Editing a nanobody against a Polynucleobacter copper-binding protein

The target, a copper-binding protein from Polynucleobacter or possibly one domain of it, has this sequence: MKKFVFGILFLITSLSWAAPDWTKAQIVKVEPERHRIVLKHERIQSIDMDAMTMLFDTAPKLNLKGYKAGDQVRFQVKISDGALEVVALEKAP

The starting binder is a nanobody (VHH) of 113 residues: EVQLVESGGGVVQPGGSLRLSCVASRITVSEDQMAWYRQTPGNQRDWLATIIPDGNTAYADSVKGRFTVSRDNAKNTVYLQMNSLRPEDTALYYCRDDDDDYWGQGTLVTVSS

Backbone model:
Amino acid sequence: MKKFVFGILFLITSLSWAAPDWTKAQIVKVEPERHRIVLKHERIQSIDMDAMTMLFDTAPKLNLKGYKAGDQVRFQVKISDGALEVVALEKAP
Amino acid sequence: EVQLVESGGGVVQPGGSLRLSCVASRITVSEDQMAWYRQTPGNQRDWLATIIPDGNTAYADSVKGRFTVSRDNAKNTVYLQMNSLRPEDTALYYCRDDDDDYWGQGTLVTVSS
């Protein structure tokens, strides 16, 4: 018996994070074989993180070869099931 | 070899507070990015809080405003102050040295009436 006694409004308001924002950064260090990167990044809006220089784990499929310290980039982070990872990275224009 | 030893876990009622400690050896906590994670059975470790060498901090939304990461450099120790604890905060809590990718053994926090 799966009757909803809850209002239909329950699911409407919490929805539009499907497209994470890009954040600008400068690469401080890259460790491709360890899947890690150090970024001097601007504020990360999607997780309300202030601008700082921070080490991030990167998603295993993300190819870090071709990036080096000093590169201007933009990136996306994801907190998926609690894990914080860089999931997208590209050279900035 | 880096060693990280967490302590301070225990059983606490909802609304209560605990302070976790992470005592480090063979690194200097003020020079490394240090973090707290927690894990429930059957799930991956959830990131909670980070403190970087310059003293800046970052928090997951689920704990922001309730948890505070800090350190005492003289004791080579990182702390997690946990306030307003809820049953969903029940977990094994880990300290991590992000620079060297070392983890402590964890300390158990149980929040129940």

Residues are numbered sequentially along each chain, so the nanobody's positions do not follow an antibody numbering scheme. The site centres on a stretch of target strand from M52 to D57. Around it are R34 in a helix, R36 in a strand, a loop carrying I47, D48 and M49, and the strand and loop residues between I79 and L84. The surface mixes greasy methionines and leucines with charges of both signs. All structures here come from modelling, and every binding effect is predicted from those models rather than measured.

In the starting design, the binder's Q33 in CDR1 lies against target L55 and hydrogen-bonds to its backbone. In CDR2, T50, I52 and A58 rest on the target's M54, M52 and M49 respectively. In CDR3, R96 forms a salt bridge with target D57, while D98 and D99 hydrogen-bond through their backbones to target R36. The framework also takes part. Its Q44 and D46 meet target D81 and G82, W47 covers target I79 and L84 and makes a backbone-to-backbone hydrogen bond with G82, and K64 pairs with target D48.

Every edit is on the binder. Each variant is compared with the parent sequence, meaning the best design up to that point.

Variant T57S has a predicted affinity that about matches that of the parent sequence. The threonine, in CDR2, only grazes target M52, and serine does the same. The edit removes a methyl group that apparently contributes little to the interface. T57 stays.

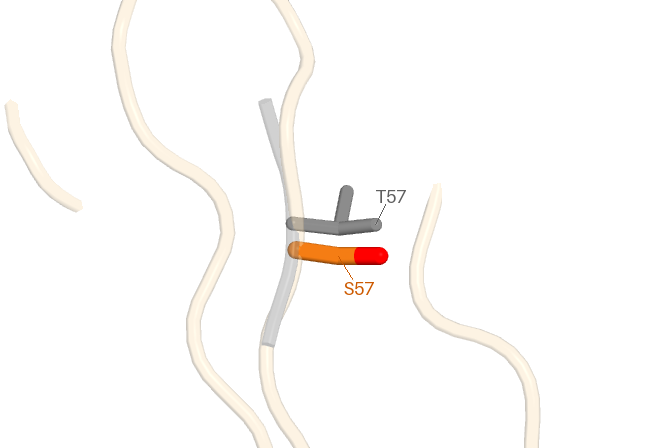
T57S, with no target residue near enough to draw; in the close-ups the old side chain is gray, the new one orange and any target residues blue. Each close-up shows one of several predicted models, with close polar atoms joined by dashes; some don't hold up in repeat predictions, and the text doesn't count them.

Given D54E, the variant is expected to surpass the parent sequence in binding the target. This CDR2 edit keeps the negative charge and lengthens the side chain by a methylene. Neither the aspartate nor the glutamate holds a steady contact with the target, so the contacts do not explain the gain. An effect on the loop's shape is possible, but that is conjecture. D54E joins the parent sequence.

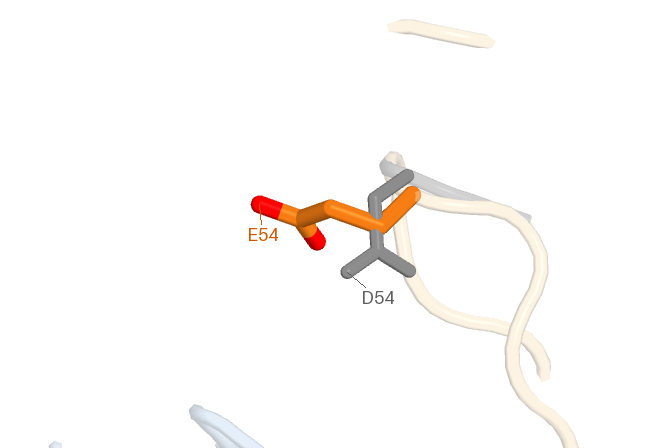
D54E, with no target residue close enough to be drawn.

The D101I variant's modelled engagement with the target remains about steady. In CDR3, D101 only brushes the target's R34 and R36, whereas isoleucine settles against both. Arginine has an aliphatic stem that a hydrophobic side chain can lean on, but the edit also removes a negative charge near these positive residues. The two effects may cancel, and the parent sequence keeps D101.

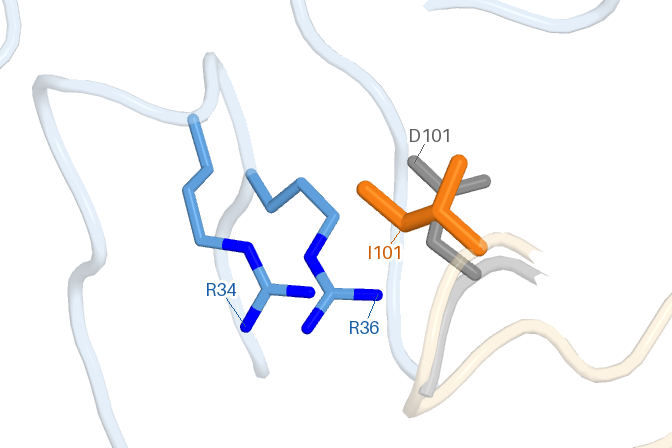
D101I beside target R34 and R36.

Variant I52E has a predicted affinity far below that of the parent sequence. The isoleucine in CDR2 lies against target M52, a natural pairing of hydrophobic side chains. With glutamate, the complex has no reliable pose, so there are no new contacts to read. A reasonable inference is that a longer, charged side chain is hard to accommodate beside the methionine, where it would have to give up water without a compensating partner. The edit is dropped.

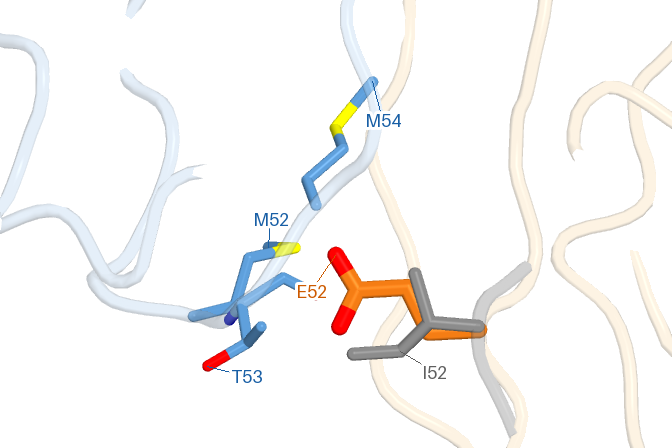
I52E, laid onto the earlier design's pose, with target M52, T53 and M54.

Given D98Q, the variant is expected to bind the target more tightly than the parent sequence. The hydrogen bond from this CDR3 position to target R36 survives, as it can when the backbone supplies it. Glutamine, longer and uncharged, also reaches target L55 and rests against it. That added packing is a plausible source of the gain, and losing a negative charge in the neighbourhood of target D57 may help too. The parent sequence now carries D54E+D98Q.

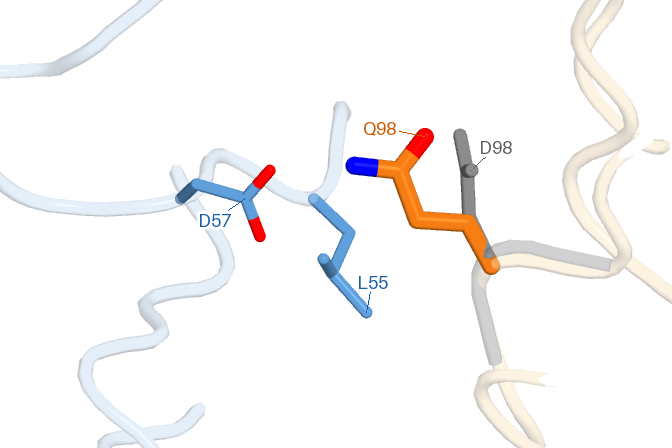
D98Q with target L55 and D57.

The Q33Y variant's predicted engagement with the target fades sharply. Q33 in CDR1 does two jobs, lying along target L55 and hydrogen-bonding to that residue's backbone. With tyrosine, the modelling finds no convincing placement for the binder. The ring is bulkier and stiffer than glutamine, and it probably cannot present a polar group where the amide meets the target strand. Q33 is retained.

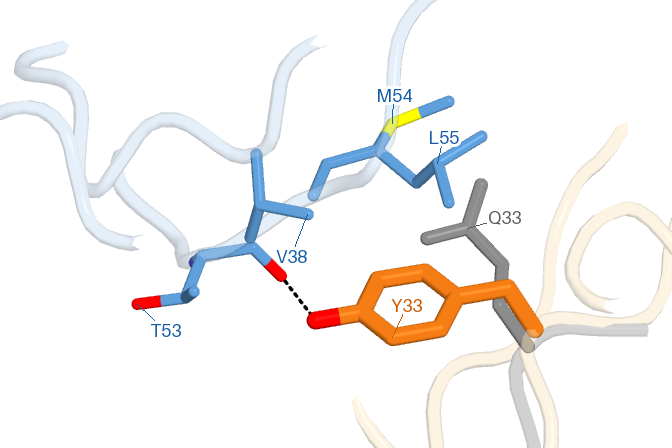
Q33Y with target V38, T53, M54 and L55.

Variant D101S has a lower predicted affinity than the parent sequence. Serine, like the aspartate it replaces, makes only glancing contact with target R34 and R36, so the contacts alone do not account for the loss. One reading fits both edits at this position: the aspartate offers some attraction to the arginines, isoleucine trades that for packing, and serine gives it up with nothing in return. D101 stays.

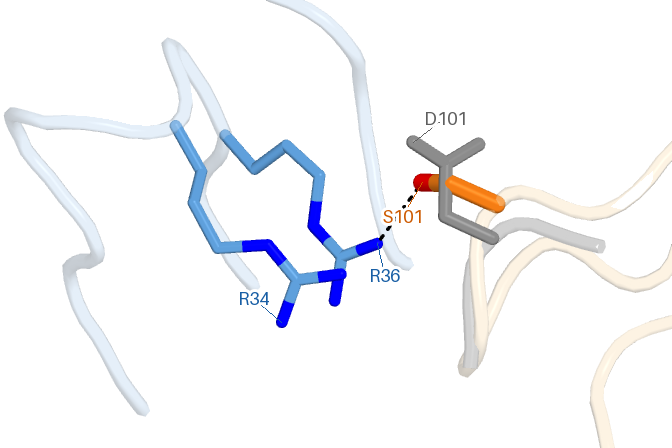
D101S beside target R34 and R36.

Given I52T, the variant is expected to outdo the parent sequence in binding the target. The isoleucine's packing against target M52 gives way to a light touch on target M52 and T53, so the gain does not come from more contact at this residue. Threonine keeps isoleucine's branched shape but is smaller and neutral. Taken with the glutamate result, this suggests a snug spot where a compact residue lets CDR2 sit more comfortably. The parent sequence becomes D54E+D98Q+I52T.

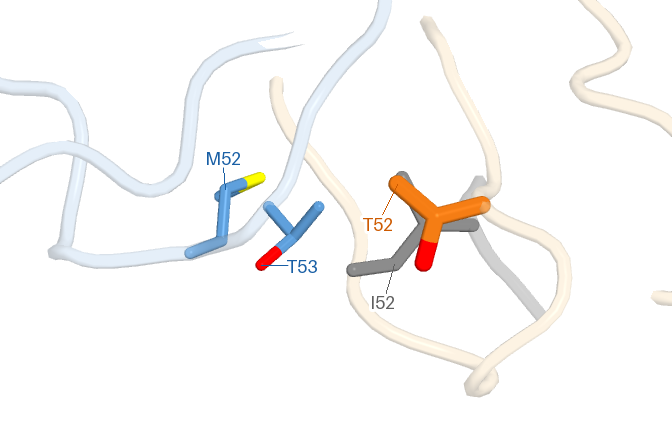
I52T with target M52 and T53.

The D100R variant's engagement with the target is predicted to hold roughly level. Aspartate and arginine at this CDR3 position both just skim the target's R34 and R36. Elsewhere in the variant, the binder's R96 now lies close to target R36, a pairing of like charges. Reversing a charge near arginines might seem costly, so the flat result suggests that this side chain is only loosely involved. The edit is not kept.

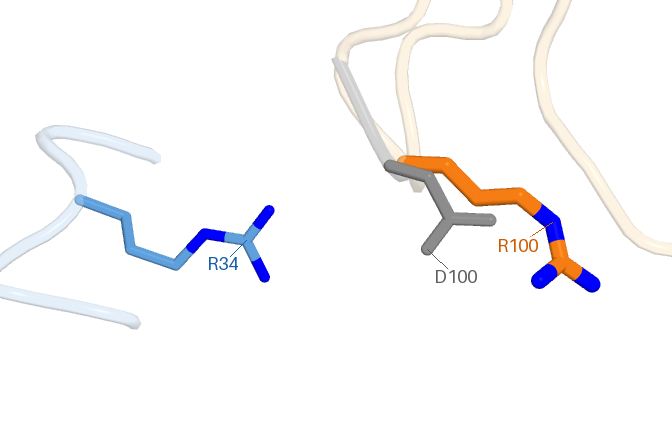
D100R beside target R34.

Variant Q33M has a predicted affinity far lower than that of the parent sequence. As with tyrosine, no trustworthy pose emerges. Methionine is close to glutamine in length and should be comfortable beside target L55, but it lacks the amide that bonds to the leucine's backbone. Bulk alone is therefore an unlikely explanation for the losses at this position, and the missing hydrogen bond is a better candidate. The parent sequence keeps its glutamine.

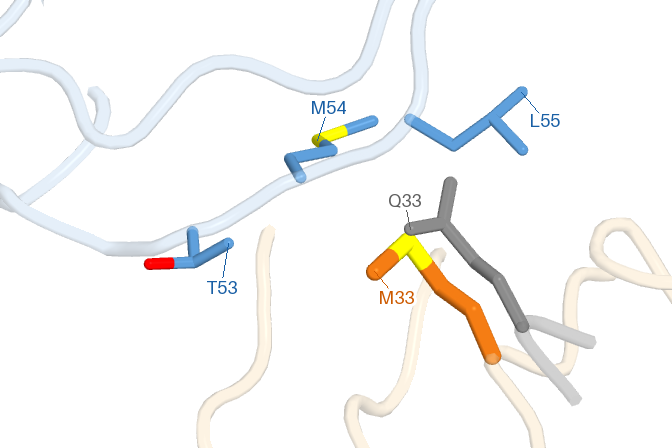
Q33M with target T53, M54 and L55.

Given T52H, the variant is expected to fall far short of the parent sequence in binding the target. Threonine sits lightly against target M52 and T53, while histidine leaves the binder without a well-defined position on the target. Its ring is broad and rigid. The residues tolerated here, isoleucine and threonine, are both compact and branched at the beta carbon, whereas glutamate and histidine put polar groups farther out, probably crowding the target strand. T52 stays.

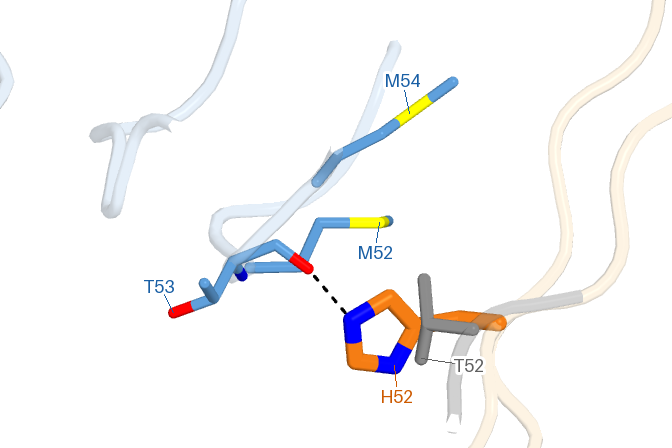
T52H with target M52, T53 and M54.

The R96G variant's modelled engagement with the target weakens greatly. Glycine removes the salt bridge from CDR3 to target D57 and makes no lasting contact of its own. The effect spreads, with binder Q98 coming off target L55 and framework D46 coming off target G82. This suggests that the arginine helps hold the whole binder in position, although the flexibility glycine brings to the base of CDR3 could also contribute. R96 is retained.

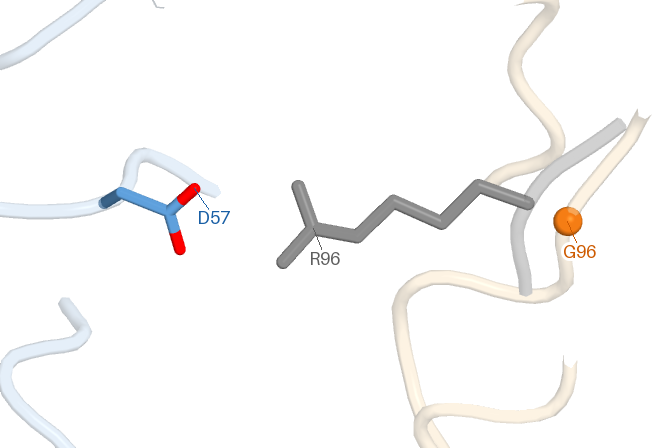
R96G with target D57.

Variant D99A has about the same predicted affinity as the parent sequence. By this stage, D99 in CDR3 hydrogen-bonds through its backbone to both R34 and R36 of the target. Alanine keeps the bond to R36 and loses the one to R34. Neither that bond nor the carboxylate seems to count for much, and the parent sequence is unchanged.

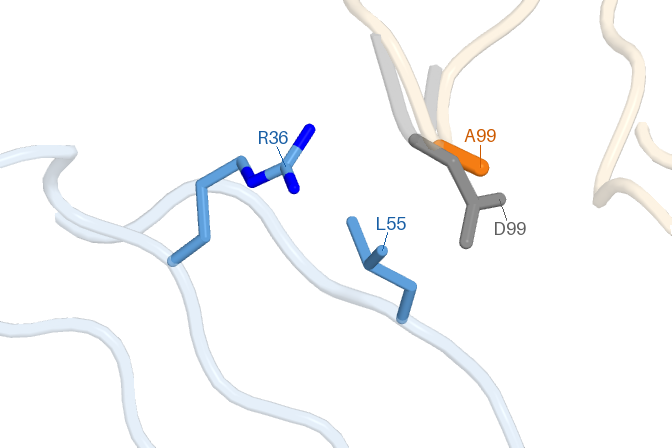
D99A with target R36 and L55.

Given D99S, the variant is expected to roughly equal the parent sequence in binding the target. Serine behaves like alanine, retaining the backbone bond to target R36 but not the one to R34. Its hydroxyl finds no new partner on the target, and the edit is set aside.

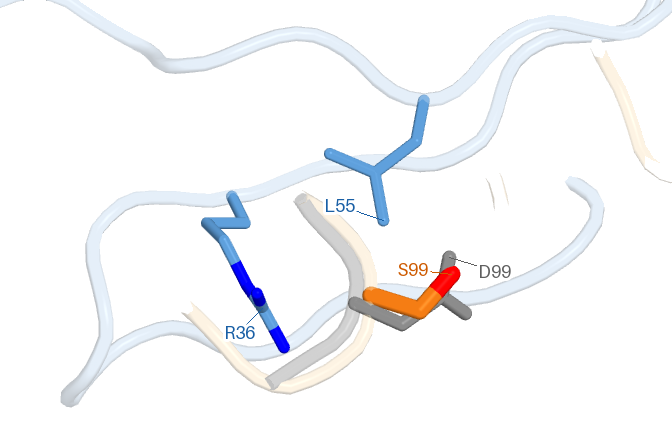
D99S with target R36 and L55.

The D99H variant's predicted engagement with the target stays much the same. Histidine preserves the backbone bonds to target R34 and R36 and also leans on target L55, yet the extra contact brings no clear benefit. Aspartate, alanine, serine and histidine all share the bond to R36, so this position seems to contribute mainly through its backbone. D99 stays.

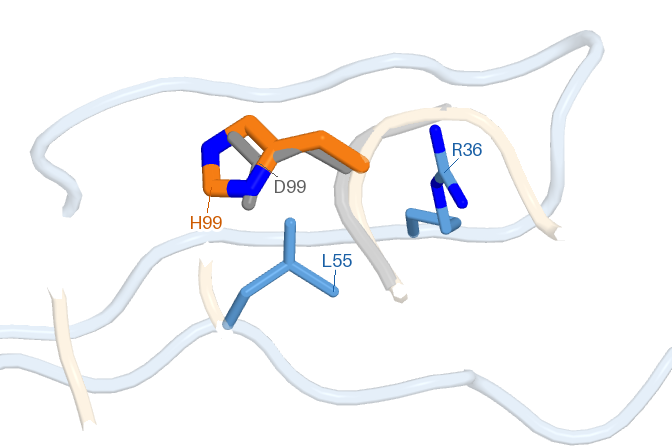
D99H with target R36 and L55.

Variant Q33K has a predicted affinity well below that of the parent sequence, a large loss. Again the binder cannot be placed with confidence. Lysine can donate hydrogen bonds, but it is longer than glutamine, cannot accept them through its side chain, and would bring a charge up against target L55. With the tyrosine and methionine results, this points to a need for the reach and geometry of glutamine's neutral amide. Q33 is retained.

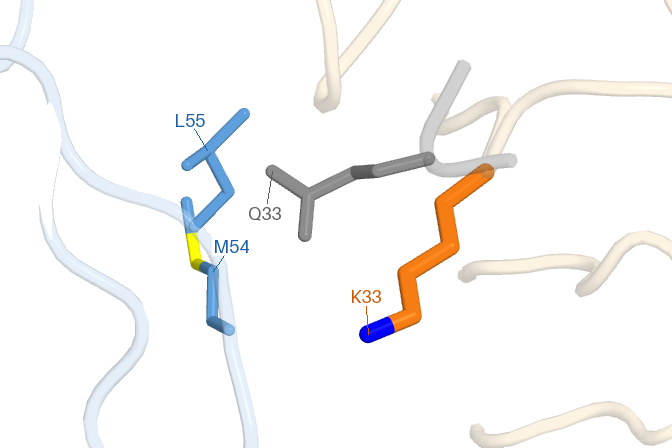
Q33K with target M54 and L55.

Given A58F, the variant is expected to bind the target much more weakly than the parent sequence. The alanine in CDR2 rests on target M49, and phenylalanine extends that contact to target I47 and L84. Those are suitable partners for an aromatic ring, but the salt bridge between framework K64 and target D48 disappears. The ring probably wedges into a space suited to a methyl group and shifts the binder relative to this loop, costing more than its packing returns. The edit is dropped.

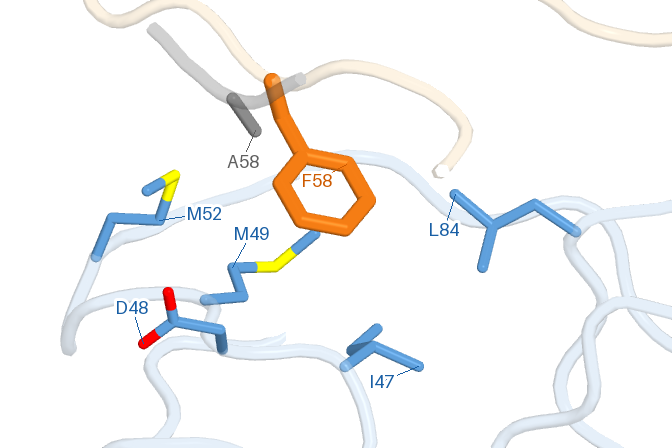
A58F with target I47, D48, M49, M52 and L84.

The P53I variant's modelled engagement with the target strengthens. Neither proline nor isoleucine at this CDR2 position has a persistent contact with the target, so the contacts offer no explanation. Replacing proline frees the backbone and restores an amide hydrogen, which may let the neighbouring residues settle better. P53I is carried forward.

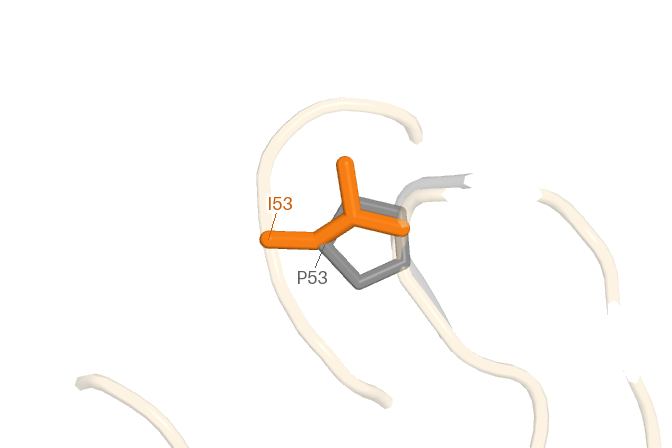
P53I, with no target residue near enough to be drawn.

The best design overall is I52T+P53I+D54E+D98Q, which is predicted to bind far better than the starting nanobody and has a confidently modelled interface. Its sequence is: EVQLVESGGGVVQPGGSLRLSCVASRITVSEDQMAWYRQTPGNQRDWLATITIEGNTAYADSVKGRFTVSRDNAKNTVYLQMNSLRPEDTALYYCRDQDDDYWGQGTLVTVSS

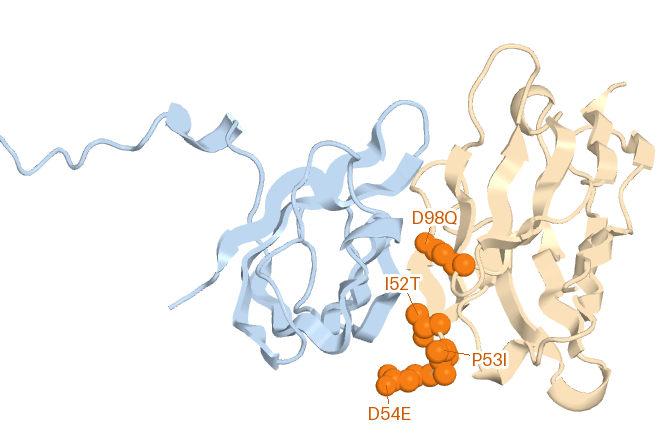
The whole final complex, with the target pale blue, the binder pale orange and the side chains that differ from the start as orange spheres.

In this model, binder T52 rests on target M54 alongside T50, and binder N56 covers target M52. K64 adds hydrogen bonds to the backbone of target I47 and D48 while keeping its salt bridge. The binder's R96 lies near target R36 here too, so that like-charge approach is not peculiar to D100R.

For this target, the predictions favor a binder that keeps glutamine at position 33 to bond to the backbone of target L55, and arginine at 96 to pair with target D57. They favor a compact, branched, uncharged residue at 52, with threonine the best tried, and a small one at 58 against target M49. At 98, glutamine's reach to target L55 is preferred over aspartate. Isoleucine at 53 and glutamate at 54 help without steady target contact. T50 and the framework's D46, W47 and K64 contact the target in both the starting and final models, so they are reasonable to preserve, though no variant edits them.

There is latitude at binder positions 57, 99 and 100, where the edits tried make little predicted difference, and 101 accepts aspartate or isoleucine but does less well with serine. The predictions argue against replacing the amide at 33, stripping the side chain from 96, putting a charge or a ring at 52, or filling 58 with an aromatic group. On this surface, extra packing appears worthwhile only when the polar contacts that position the binder stay intact.